The binder covers a patch of the DUF968 domain-containing protein where helices and their adjoining loops present hydrophobic side chains alongside backbone groups available for hydrogen bonding. All the structures and binding outcomes here come from computation, and none has been measured.

The target sequence is: MSKKRATKAERKHMDRVTALGCIVCTQLGYSDSPAGIHHIRAGQGTGQRADHYHTIPLCPIHHQTGGYGVAYHAGPQVWENNFGTESELLVQVMYELEGKKYA

The starting binder, an antibody Fv, is: VH: EVKLVESEGGLVQPGSSMKFSCTASGFSLSKGYMAWVRQVPGKGLEWVANINVDGSRIDYLDSLKSRFIISRDNAKNILYLQMSSLKSEDTATYYCARVDKYLVLDYWGQGTTLTVSS VL: DIVMTQSQKFMSTSVGDRVSVTCKASQNIGNGVAWYQQKPGQSPKALIYSASNRFSGVPDRFTGSGSGTDFTLTINNVQSEDLAYFCQQVVLRRITFGGGTKLEIK

Backbone model:
Amino acid sequence: MSKKRATKAERKHMDRVTALGCIVCTQLGYSDSPAGIHHIRAGQGTGQRADHYHTIPLCPIHHQTGGYGVAYHAGPQVWENNFGTESELLVQVMYELEGKKYA
Amino acid sequence: EVKLVESEGGLVQPGSSMKFSCTASGFSLSKGYMAWVRQVPGKGLEWVANINVDGSRIDYLDSLKSRFIISRDNAKNILYLQMSSLKSEDTATYYCARVDKYLVLDYWGQGTTLTVSS
Amino acid sequence: DIVMTQSQKFMSTSVGDRVSVTCKASQNIGNGVAWYQQKPGQSPKALIYSASNRFSGVPDRFTGSGSGTDFTLTINNVQSEDLAYFCQQVVLRRITFGGGTKLEIK
């Protein structure tokens, strides 16, 4: 579903997430790849506010256009086998955001 | 410019061990998802192993995983392949290569030849 | 494991010809194939990703097509002798290649 009405705090969080760069590109050794927001699908069933905090940064290649095994939306299970589950990557994102809290 | 250079190859006897190195320049190896691939002269390519940027995930061709070890020294910008209990079927040119955003091997070294002969 | 089969190992051709190299996957892999060129005495060079997209600097005479299990690299205006072409599945971390197809220019 669309995430149309993020609060100021939620937008700030998602800006910090995108500033990390694509988390899959980082695994592959490509830093600073421009990223958008991917709202994870694992465990989601309610709460639109929680969805904005359950986000990981993906570039267009690893989100939508990279093909089977490379883009999440081309094949989520094979993608997770290659790069990690959405939940694992979210934990990594949250760890990285805590490390940058004082910057 | 990205460049990968494998160490000198050699002729060894069956049962021997050998270690290849691959020196990276033009990029930090700490940002390199890397692989080893081998090729018997006149034949096709066979993937040997890959290793992610920090070494936390390593995959091997099943038939080689008891005898081959991929490793990396990011401070020295060097990738390694340690090979033990070598057999004549391990005779090949060995390439180090970098994996790109599409999981394609976009940069290859020039290759180094291992000959295992009795 | 995903087996990649290139059924033609050798193809005779001439400079200027159009030639098609085929690759078959043992299971449906969507567009998850890459193509490589290898010249004698050199390491492979990547040409095509995601079945049909050329890497930067690759001439447009190289065209990739197909999806699912059947893939084709079409080479227009052949210009080299003794070149080899290999396919690769890019779906699994356990990389597999086709056996290769070698062009011999008459």
């Amino acid at each position: 579903m669309s995430k149309k009405r993020a609060t100021k705090a939620e937008r700030k969080h998602m800006d910090r997430v995108t500033a990390l760069g694509c988390i899959v590109c980082t695994q592959l050794g490509y830093s600073d790849s421009p990223a958008g927001i991917h709202h994870i699908r694992a465990g989601q069933g309610t709460g639109q506010r929680a969805d904005h905090y359950h986000t990981i940064p993906l570039c267009p290649i690893h989100h939508q256009t990279g093909g089977y095994g490379v883009a999440y939306h081309a094949g989520p299970q094979v993608w997770e086998n290659n790069f990690g589950t959405e939940s694992e990557l979210l934990v990594q994102v949250m760890y990285e955001l805590e490390g940058k809290k004082y910057a | 410019e990205v460049k990968l250079v494998e160490s000198e190859g050699g002729l060894v006897q069956p049962g021997s061990s050998m270690k290849f190195s691959c020196t990276a320049s033009g990029f930090s190896l700490s940002k390199g998802y890397m692989a080893w691939v081998r090729q018997v002269p006149g034949k096709g390519l066979e993937w040997v192993a890959n290793i992610n940027v920090d070494g936390s995930r390593i995959d091997y061709l099943d038939s080689l995983k008891s005898r081959f070890i991929i490793s990396r020294d990011n401070a020295k910008n060097i990738l390694y392949l340690q090979m033990s209990s070598l057999k004549s079927e391990d005779t090949a040119t060995y390439y180090c290569a970098r994996v790109d955003k599409y999981l394609v091997l976009d940069y290859w070294g020039q290759g180094t030849t291992l000959t295992v002969s009795s | 494991d995903i087996v990649m089969t290139q059924s033609q190992k050798f193809m005779s051709t001439s400079v200027g010809d159009r030639v098609s190299v085929t690759c078959k996957a043992s299971q449906n892999i969507g567009n998850g194939v890459a193509w490589y060129q290898q010249k004698p005495g050199q390491s492979p060079k990547a040409l095509i990703y995601s079945a049909s997209n050329r890497f930067s600097g690759v001439p447009d005479r190289f065209t990739g097509s197909g999806s699912g299990t059947d893939f084709t690299l079409t080479i227009n205006n052949v210009q080299s002798e003794d070149l080899a072409y290999f396919c690769q599945q890019v779906v699994l971390r356990r990389i597999t290649f086709g056996g290769g197809t070698k062009l011999e220019i008459k």

HC and LC mark the binder's heavy and light chains, and residues with neither label belong to the target. Numbering runs sequentially along each chain and follows no antibody scheme.

At the start, CDR-H3 lays HC Lys101 against Cys25 and Tyr30, HC Tyr102 against Ile61 and Gly66, and HC Leu103 against Leu28, Val70 and Phe83. CDR-H1 covers Leu28 and Gly29, while the light chain reaches Gly66, Tyr68 and Asn82. Each variant is compared with its parent, the best design up to that point.

The predicted consequence of LC Arg93 to Pro is stronger binding. In CDR-L3, the arginine rests against Asn82, whereas proline only grazes Asn81 and Asn82. Elsewhere, the backbone of LC Val91 loses its hydrogen bond to Asn82, HC Arg57 gains one to the Asn82 backbone, and LC Ile29 settles against Tyr68. The benefit probably comes from this rearrangement, since proline itself touches so little. This variant becomes the parent.

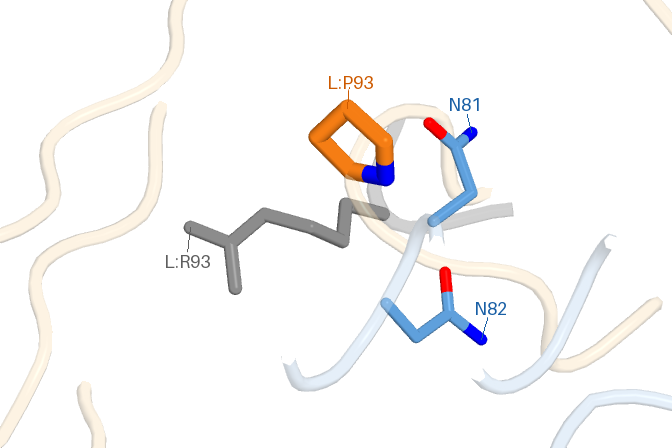
LC Arg93 to Pro beside Asn81 and Asn82, with the old side chain gray, the new one orange and target residues blue. Throughout, dashed lines are the polar contacts of just the one model drawn; the text counts only contacts that most of the models share.

If HC Tyr33 to Phe, HC Leu103 to Met and LC Ile29 to Leu are applied together, modelled binding goes down sharply. The phenylalanine keeps the tyrosine's contact with Leu28, but methionine holds only Phe83, giving up Leu28 and Val70, and the new leucine in CDR-L1 scarcely reaches Tyr68. Hydrophobic packing thins in both chains, so no single edit can be blamed.

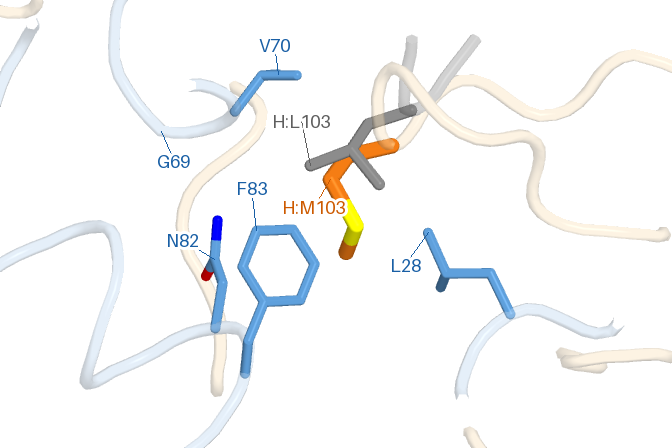
HC Leu103 to Met, with target Leu28, Val70 and Phe83.

Grafting HC Leu103 to Trp onto the parent greatly loosens its predicted grip. Leucine fits among Leu28, Val70 and Phe83, but with tryptophan the complex cannot be modelled reliably. The indole may be too bulky for that space, although there are no trustworthy new contacts to confirm it.

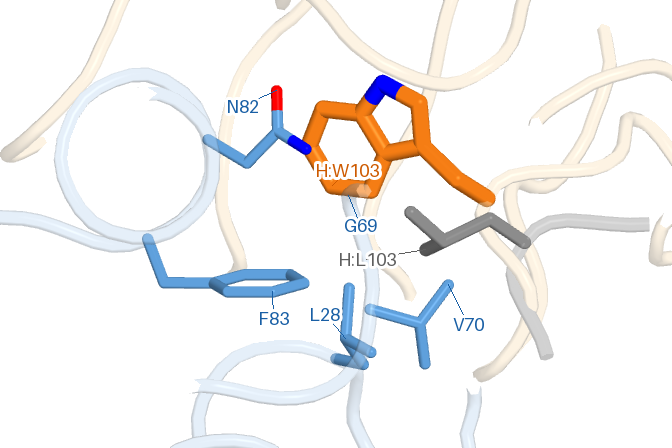
HC Leu103 to Trp, shown with target Leu28, Val70 and Phe83.

As a result of HC Tyr102 to Met, computed affinity decreases steeply. In the parent this tyrosine lies against Ile61. Methionine keeps that contact and adds Gly66 and Val70, and the LC Val91 backbone regains its hydrogen bond to Asn82. These contacts do not explain the loss; perhaps a rigid aromatic ring supports CDR-H3 in a way a flexible chain cannot.

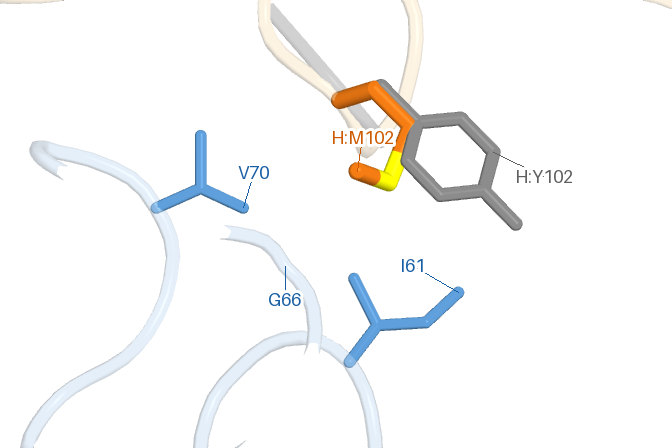
HC Tyr102 to Met beside target Ile61, Gly66 and Val70.

In silico, HC Leu103 to Thr should lower affinity substantially. Threonine still meets Phe83 but loses Leu28 and Val70. It is shorter than leucine and carries a hydroxyl, so it likely both underfills this hydrophobic site and suits its chemistry poorly.

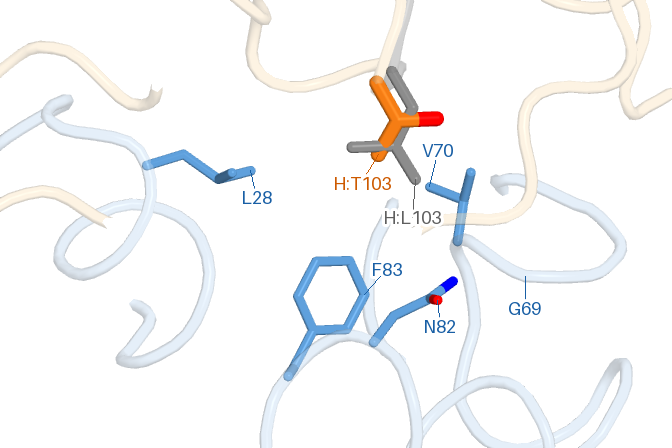
HC Leu103 to Thr, with target Leu28, Val70 and Phe83.

Combining HC Arg57 to Ala, HC Asp100 to Asn and HC Leu103 to Arg is expected to weaken binding severely. In the parent, HC Arg57 hydrogen-bonds to the backbone of Asn81 and Asn82, HC Asp100 skims Leu28 and Tyr30, and HC Leu103 occupies its hydrophobic site. The variant has no dependable placement on the target. A charge among Leu28, Val70 and Phe83 is a plausible cause, but the other edits may contribute.

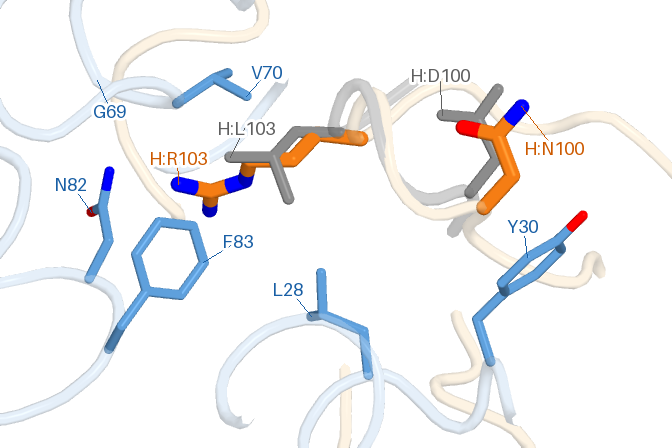
HC Leu103 to Arg and HC Asp100 to Asn, with target Leu28, Tyr30, Val70 and Phe83.

The consequence of LC Gly30 to Asn is strengthened binding in the model. Glycine at this CDR-L1 position hardly reaches Tyr68, while asparagine lies against it. Adding a side chain seems to cover more of the target's tyrosine, with no contacts lost elsewhere. The edit is carried forward, joining LC Pro93 in the parent.

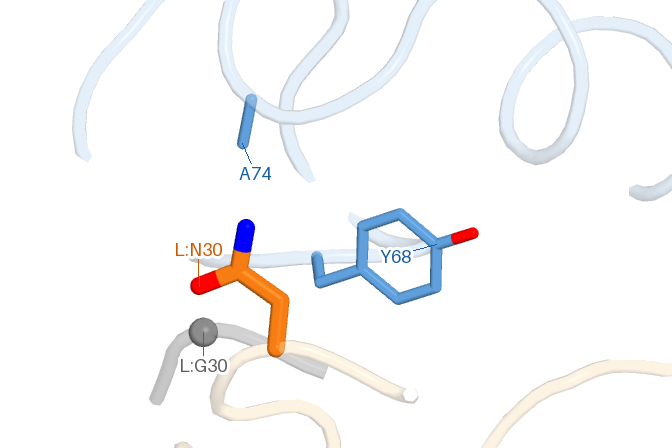
LC Gly30 to Asn near target Tyr68 and Ala74.

If HC Asp100 to Asn, HC Lys101 to Pro and LC Ser50 to Gln are applied, predicted binding goes down. HC position 100 remains marginal. Proline keeps Tyr30 and the backbone hydrogen bond to His62, but lacks the lysine's packing against Cys25 and His62. The glutamine in CDR-L2 keeps the bond to the Gly66 backbone and adds one to that of Thr65, while HC Arg98 and HC Val99 engage Tyr30. Losing the lysine's long side chain may outweigh these gains, though that edit is not isolated.

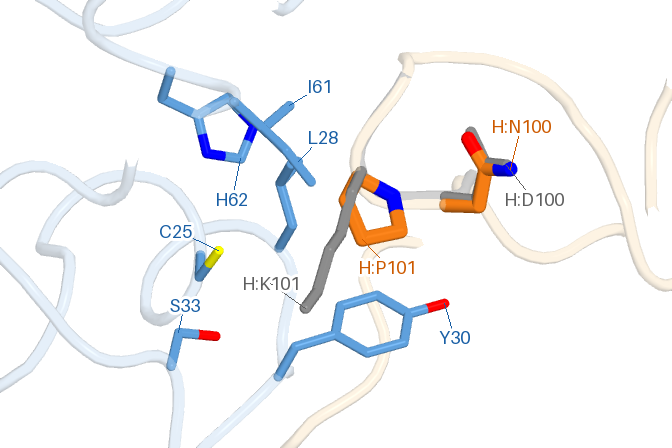
HC Lys101 to Pro and HC Asp100 to Asn, with target Cys25, Leu28, Tyr30 and His62.

Putting HC Leu103 to Pro into the parent loosens its modelled grip drastically. No reliable bound arrangement emerges to compare with the leucine's contacts at Leu28, Val70 and Phe83. Proline has less reach and restricts the backbone, and either property could spoil the fit.

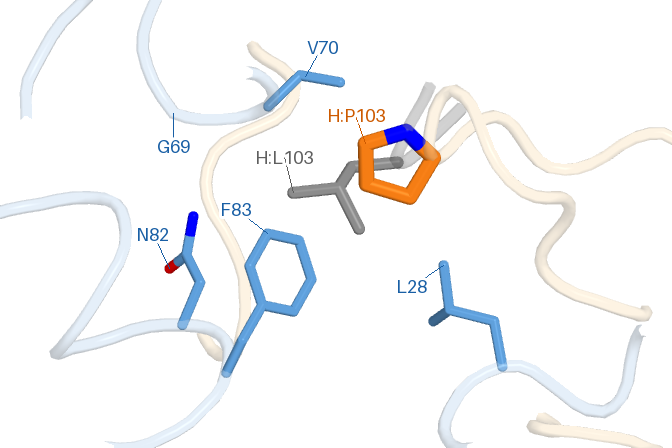
HC Leu103 to Pro, shown with target Leu28, Val70 and Phe83.

As a result of HC Asn52 to Asp, predicted affinity decreases. Neither residue at this CDR-H2 position makes lasting contact with the target, so the contacts offer no explanation. The new negative charge might act indirectly, for instance on the shape of the loop.

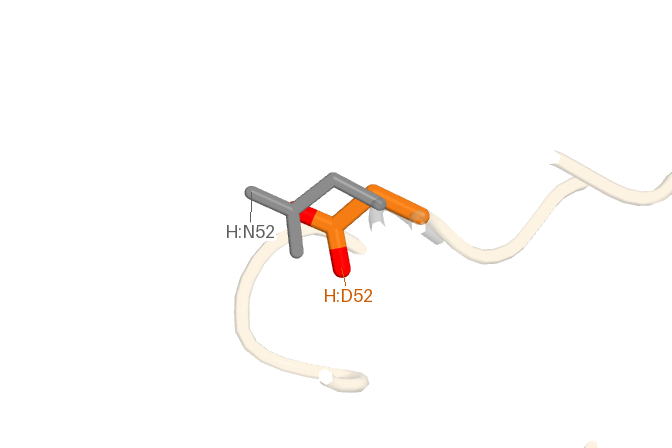
HC Asn52 to Asp, with no target residue near enough to be drawn.

In silico, HC Val99 to Tyr, HC Tyr102 to Gln and HC Leu103 to Gly together should lower affinity by a wide margin. Where valine only brushes Leu28 and Tyr30, the new tyrosine bonds to Tyr30 through its backbone, and HC Lys101 gains a hydrogen bond to Ser33. However, glutamine merely grazes Ile61, glycine leaves the hydrophobic site vacant, and LC Ser50 loses its bond to Gly66. The new polar contacts appear to be a poor exchange for that packing.

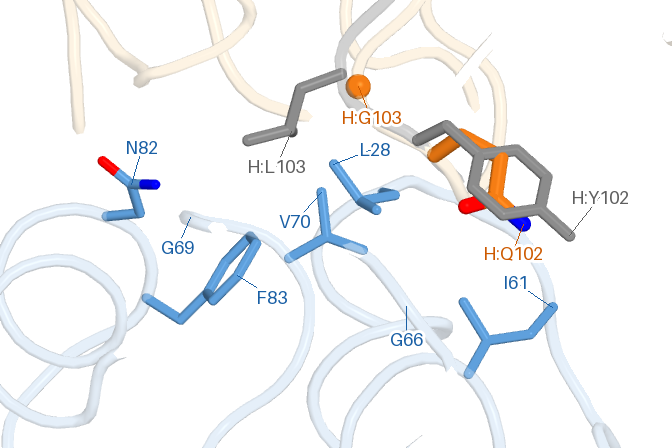
HC Leu103 to Gly and HC Tyr102 to Gln, with target Leu28, Ile61, Gly66, Val70 and Phe83.

The combination of HC Val99 to Arg, HC Leu103 to Ser and LC Asn31 to Tyr is expected to weaken binding greatly. It replaces a peripheral valine, the leucine in the hydrophobic site and an asparagine that hydrogen-bonds to the Tyr68 backbone. The resulting complex is too uncertain to read. A loss with small, polar serine agrees with the threonine result, but the blame cannot be divided.

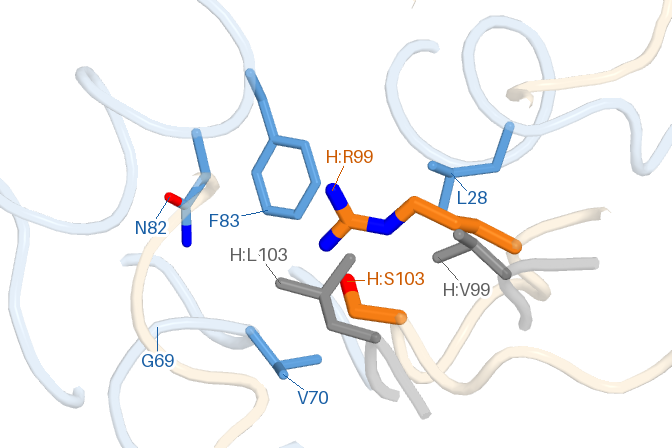
HC Leu103 to Ser and HC Val99 to Arg, with target Leu28, Val70 and Phe83.

The computed consequence of HC Lys31 to Arg, LC Val91 to Asn and LC Pro93 to Arg is stronger binding. In CDR-H1, arginine keeps the lysine's contact with Gly29 and adds a hydrogen bond to target Ser31. LC Asn91 gives up the valine's packing with Tyr68 and Val78 and only brushes Asn82. LC Arg93, the starting residue restored, lightly touches Asn81 and Asn82, where the parent's proline has no stable contact.

Between them, LC Leu92 comes to rest on Leu28 and Phe83, while HC Val53 eases away from Gln27. The new hydrogen bond and the extra hydrophobic cover could each help, and no edit can take sole credit. All three pass into the parent.

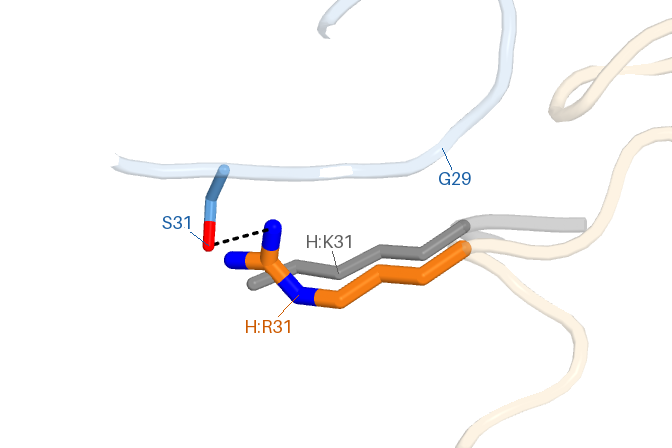
HC Lys31 to Arg beside target Gly29 and Ser31.

If HC Val53 to Thr is applied, predicted binding stays about flat. Both side chains sit in CDR-H2 at the fringe of Gln27, Leu28 and Gly29. They are similar in shape, and exchanging a methyl for a hydroxyl probably matters little with such light contact. The parent keeps valine.

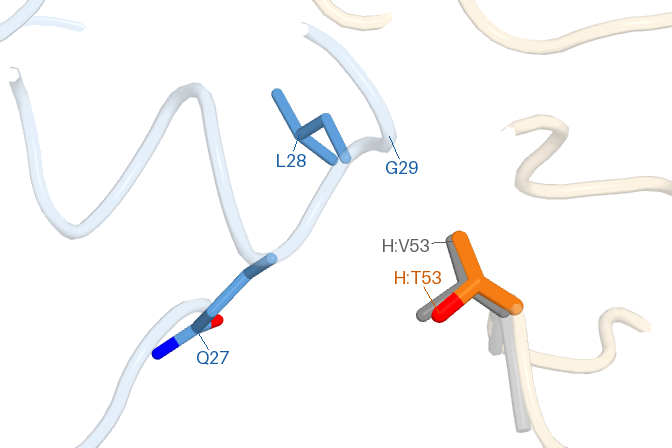
HC Val53 to Thr near target Gln27, Leu28 and Gly29.

Grafting HC Arg57 to Glu onto the parent leaves its modelled grip essentially unchanged. The CDR-H2 hydrogen bond to the Asn82 backbone disappears, and glutamate finds no lasting partner on the target. LC Arg93 now bonds to that backbone and leans on Asn82, which may compensate. The edit is not kept.

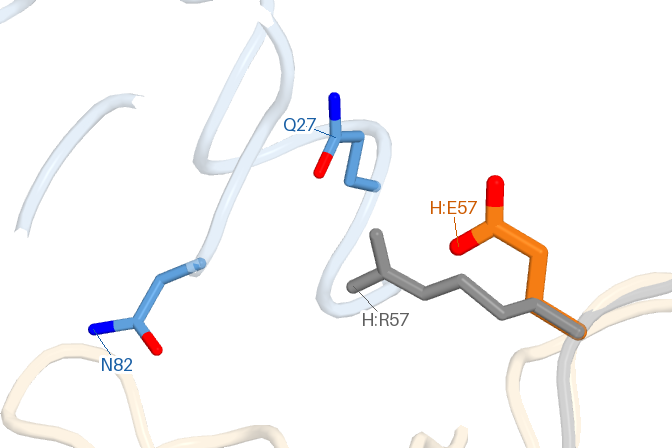
HC Arg57 to Glu, with target Gln27 and Asn82.

With HC Lys101 to Arg, computed affinity roughly holds. Arginine retains the packing against Cys25, Tyr30 and His62 and the backbone hydrogen bond to His62, trading the bond to Ser33 for contact with Ile61. Either long, positively charged side chain seems able to span this surface. Lysine stays in the parent.

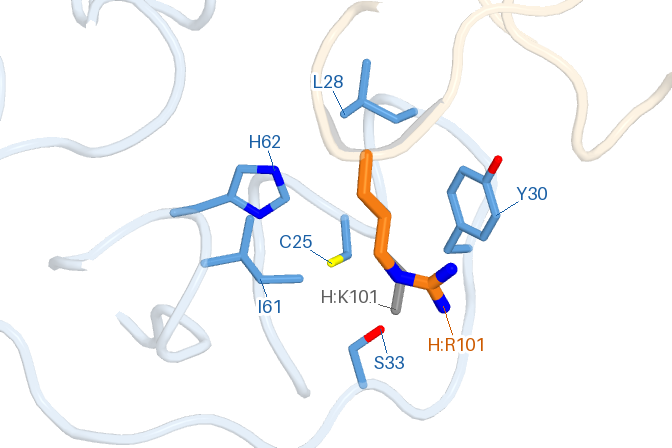
HC Lys101 to Arg among target Cys25, Tyr30, Ser33, Ile61 and His62.

In silico, HC Gly32 to His should lower affinity sharply. This CDR-H1 glycine only skims Gly29, whereas histidine lies against Tyr30 and hydrogen-bonds to it. LC Asn91 also gains a bond to Asn82. But HC Lys101 loses its packing with Cys25 and His62 and meets Ile61 instead, suggesting that the added ring crowds it out of a better position.

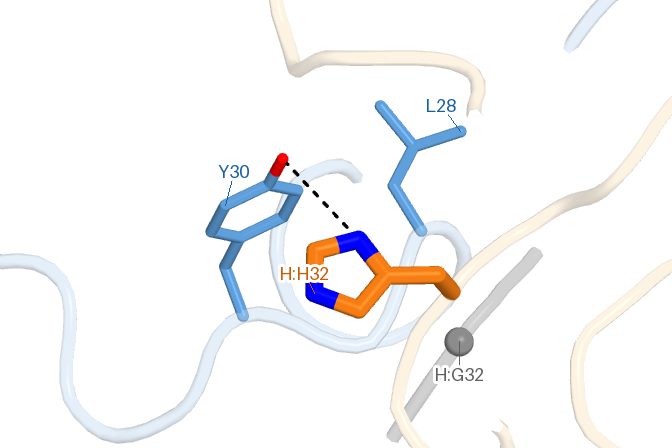
HC Gly32 to His beside target Leu28 and Tyr30.

LC Val90 to Ile is expected to leave binding much as it is. Both residues make only glancing contact from CDR-L3 with Tyr68 and Val70, so the extra carbon apparently adds no useful packing. The parent stands.

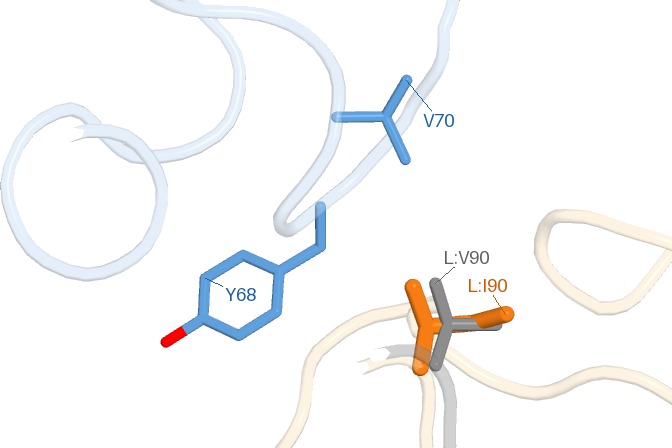
LC Val90 to Ile near target Tyr68 and Val70.

The best design overall carries HC Lys31 to Arg, LC Gly30 to Asn and LC Val91 to Asn, with LC position 93 back at its original arginine. It is predicted to bind far better than the start, and its interface is modelled with confidence.

Its sequence is: VH: EVKLVESEGGLVQPGSSMKFSCTASGFSLSRGYMAWVRQVPGKGLEWVANINVDGSRIDYLDSLKSRFIISRDNAKNILYLQMSSLKSEDTATYYCARVDKYLVLDYWGQGTTLTVSS VL: DIVMTQSQKFMSTSVGDRVSVTCKASQNINNGVAWYQQKPGQSPKALIYSASNRFSGVPDRFTGSGSGTDFTLTINNVQSEDLAYFCQQVNLRRITFGGGTKLEIK

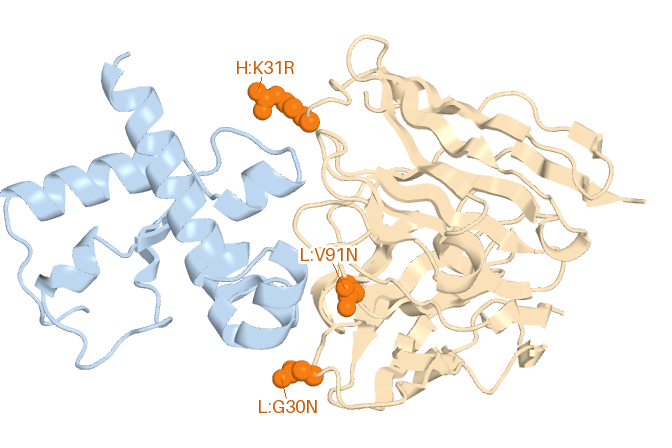
The final complex, with the target pale blue, the binder pale orange and side chains that differ from the start as orange spheres.

The predictions favor a binder built around CDR-H3. HC position 103 calls for leucine against Leu28, Val70 and Phe83, since every variant replacing it fares far worse, including tryptophan, threonine and proline on their own. HC position 102 prefers its tyrosine over Ile61 and Gly66. HC position 101 accepts lysine or arginine, lying along Cys25, Tyr30 and His62 with its backbone bonded to His62.

Around that core, the models favor asparagine over glycine at LC position 30, against Tyr68. The best design also has HC Arg31 reaching Ser31 and LC Leu92 covering Leu28 and Phe83, features that arrive together. It retains HC Tyr33 on Leu28, and the small polar LC Asn31 and LC Ser50 bonded to the target's loop backbone. HC positions 53 and 57 and LC position 90 tolerate the substitutions tried.

The changes to avoid, on these predictions, are a different size or polarity at HC position 103, loss of the ring at HC position 102, bulk at HC Gly32 and aspartate at HC position 52. Added contacts deserve caution whenever they come at the expense of CDR-H3 packing.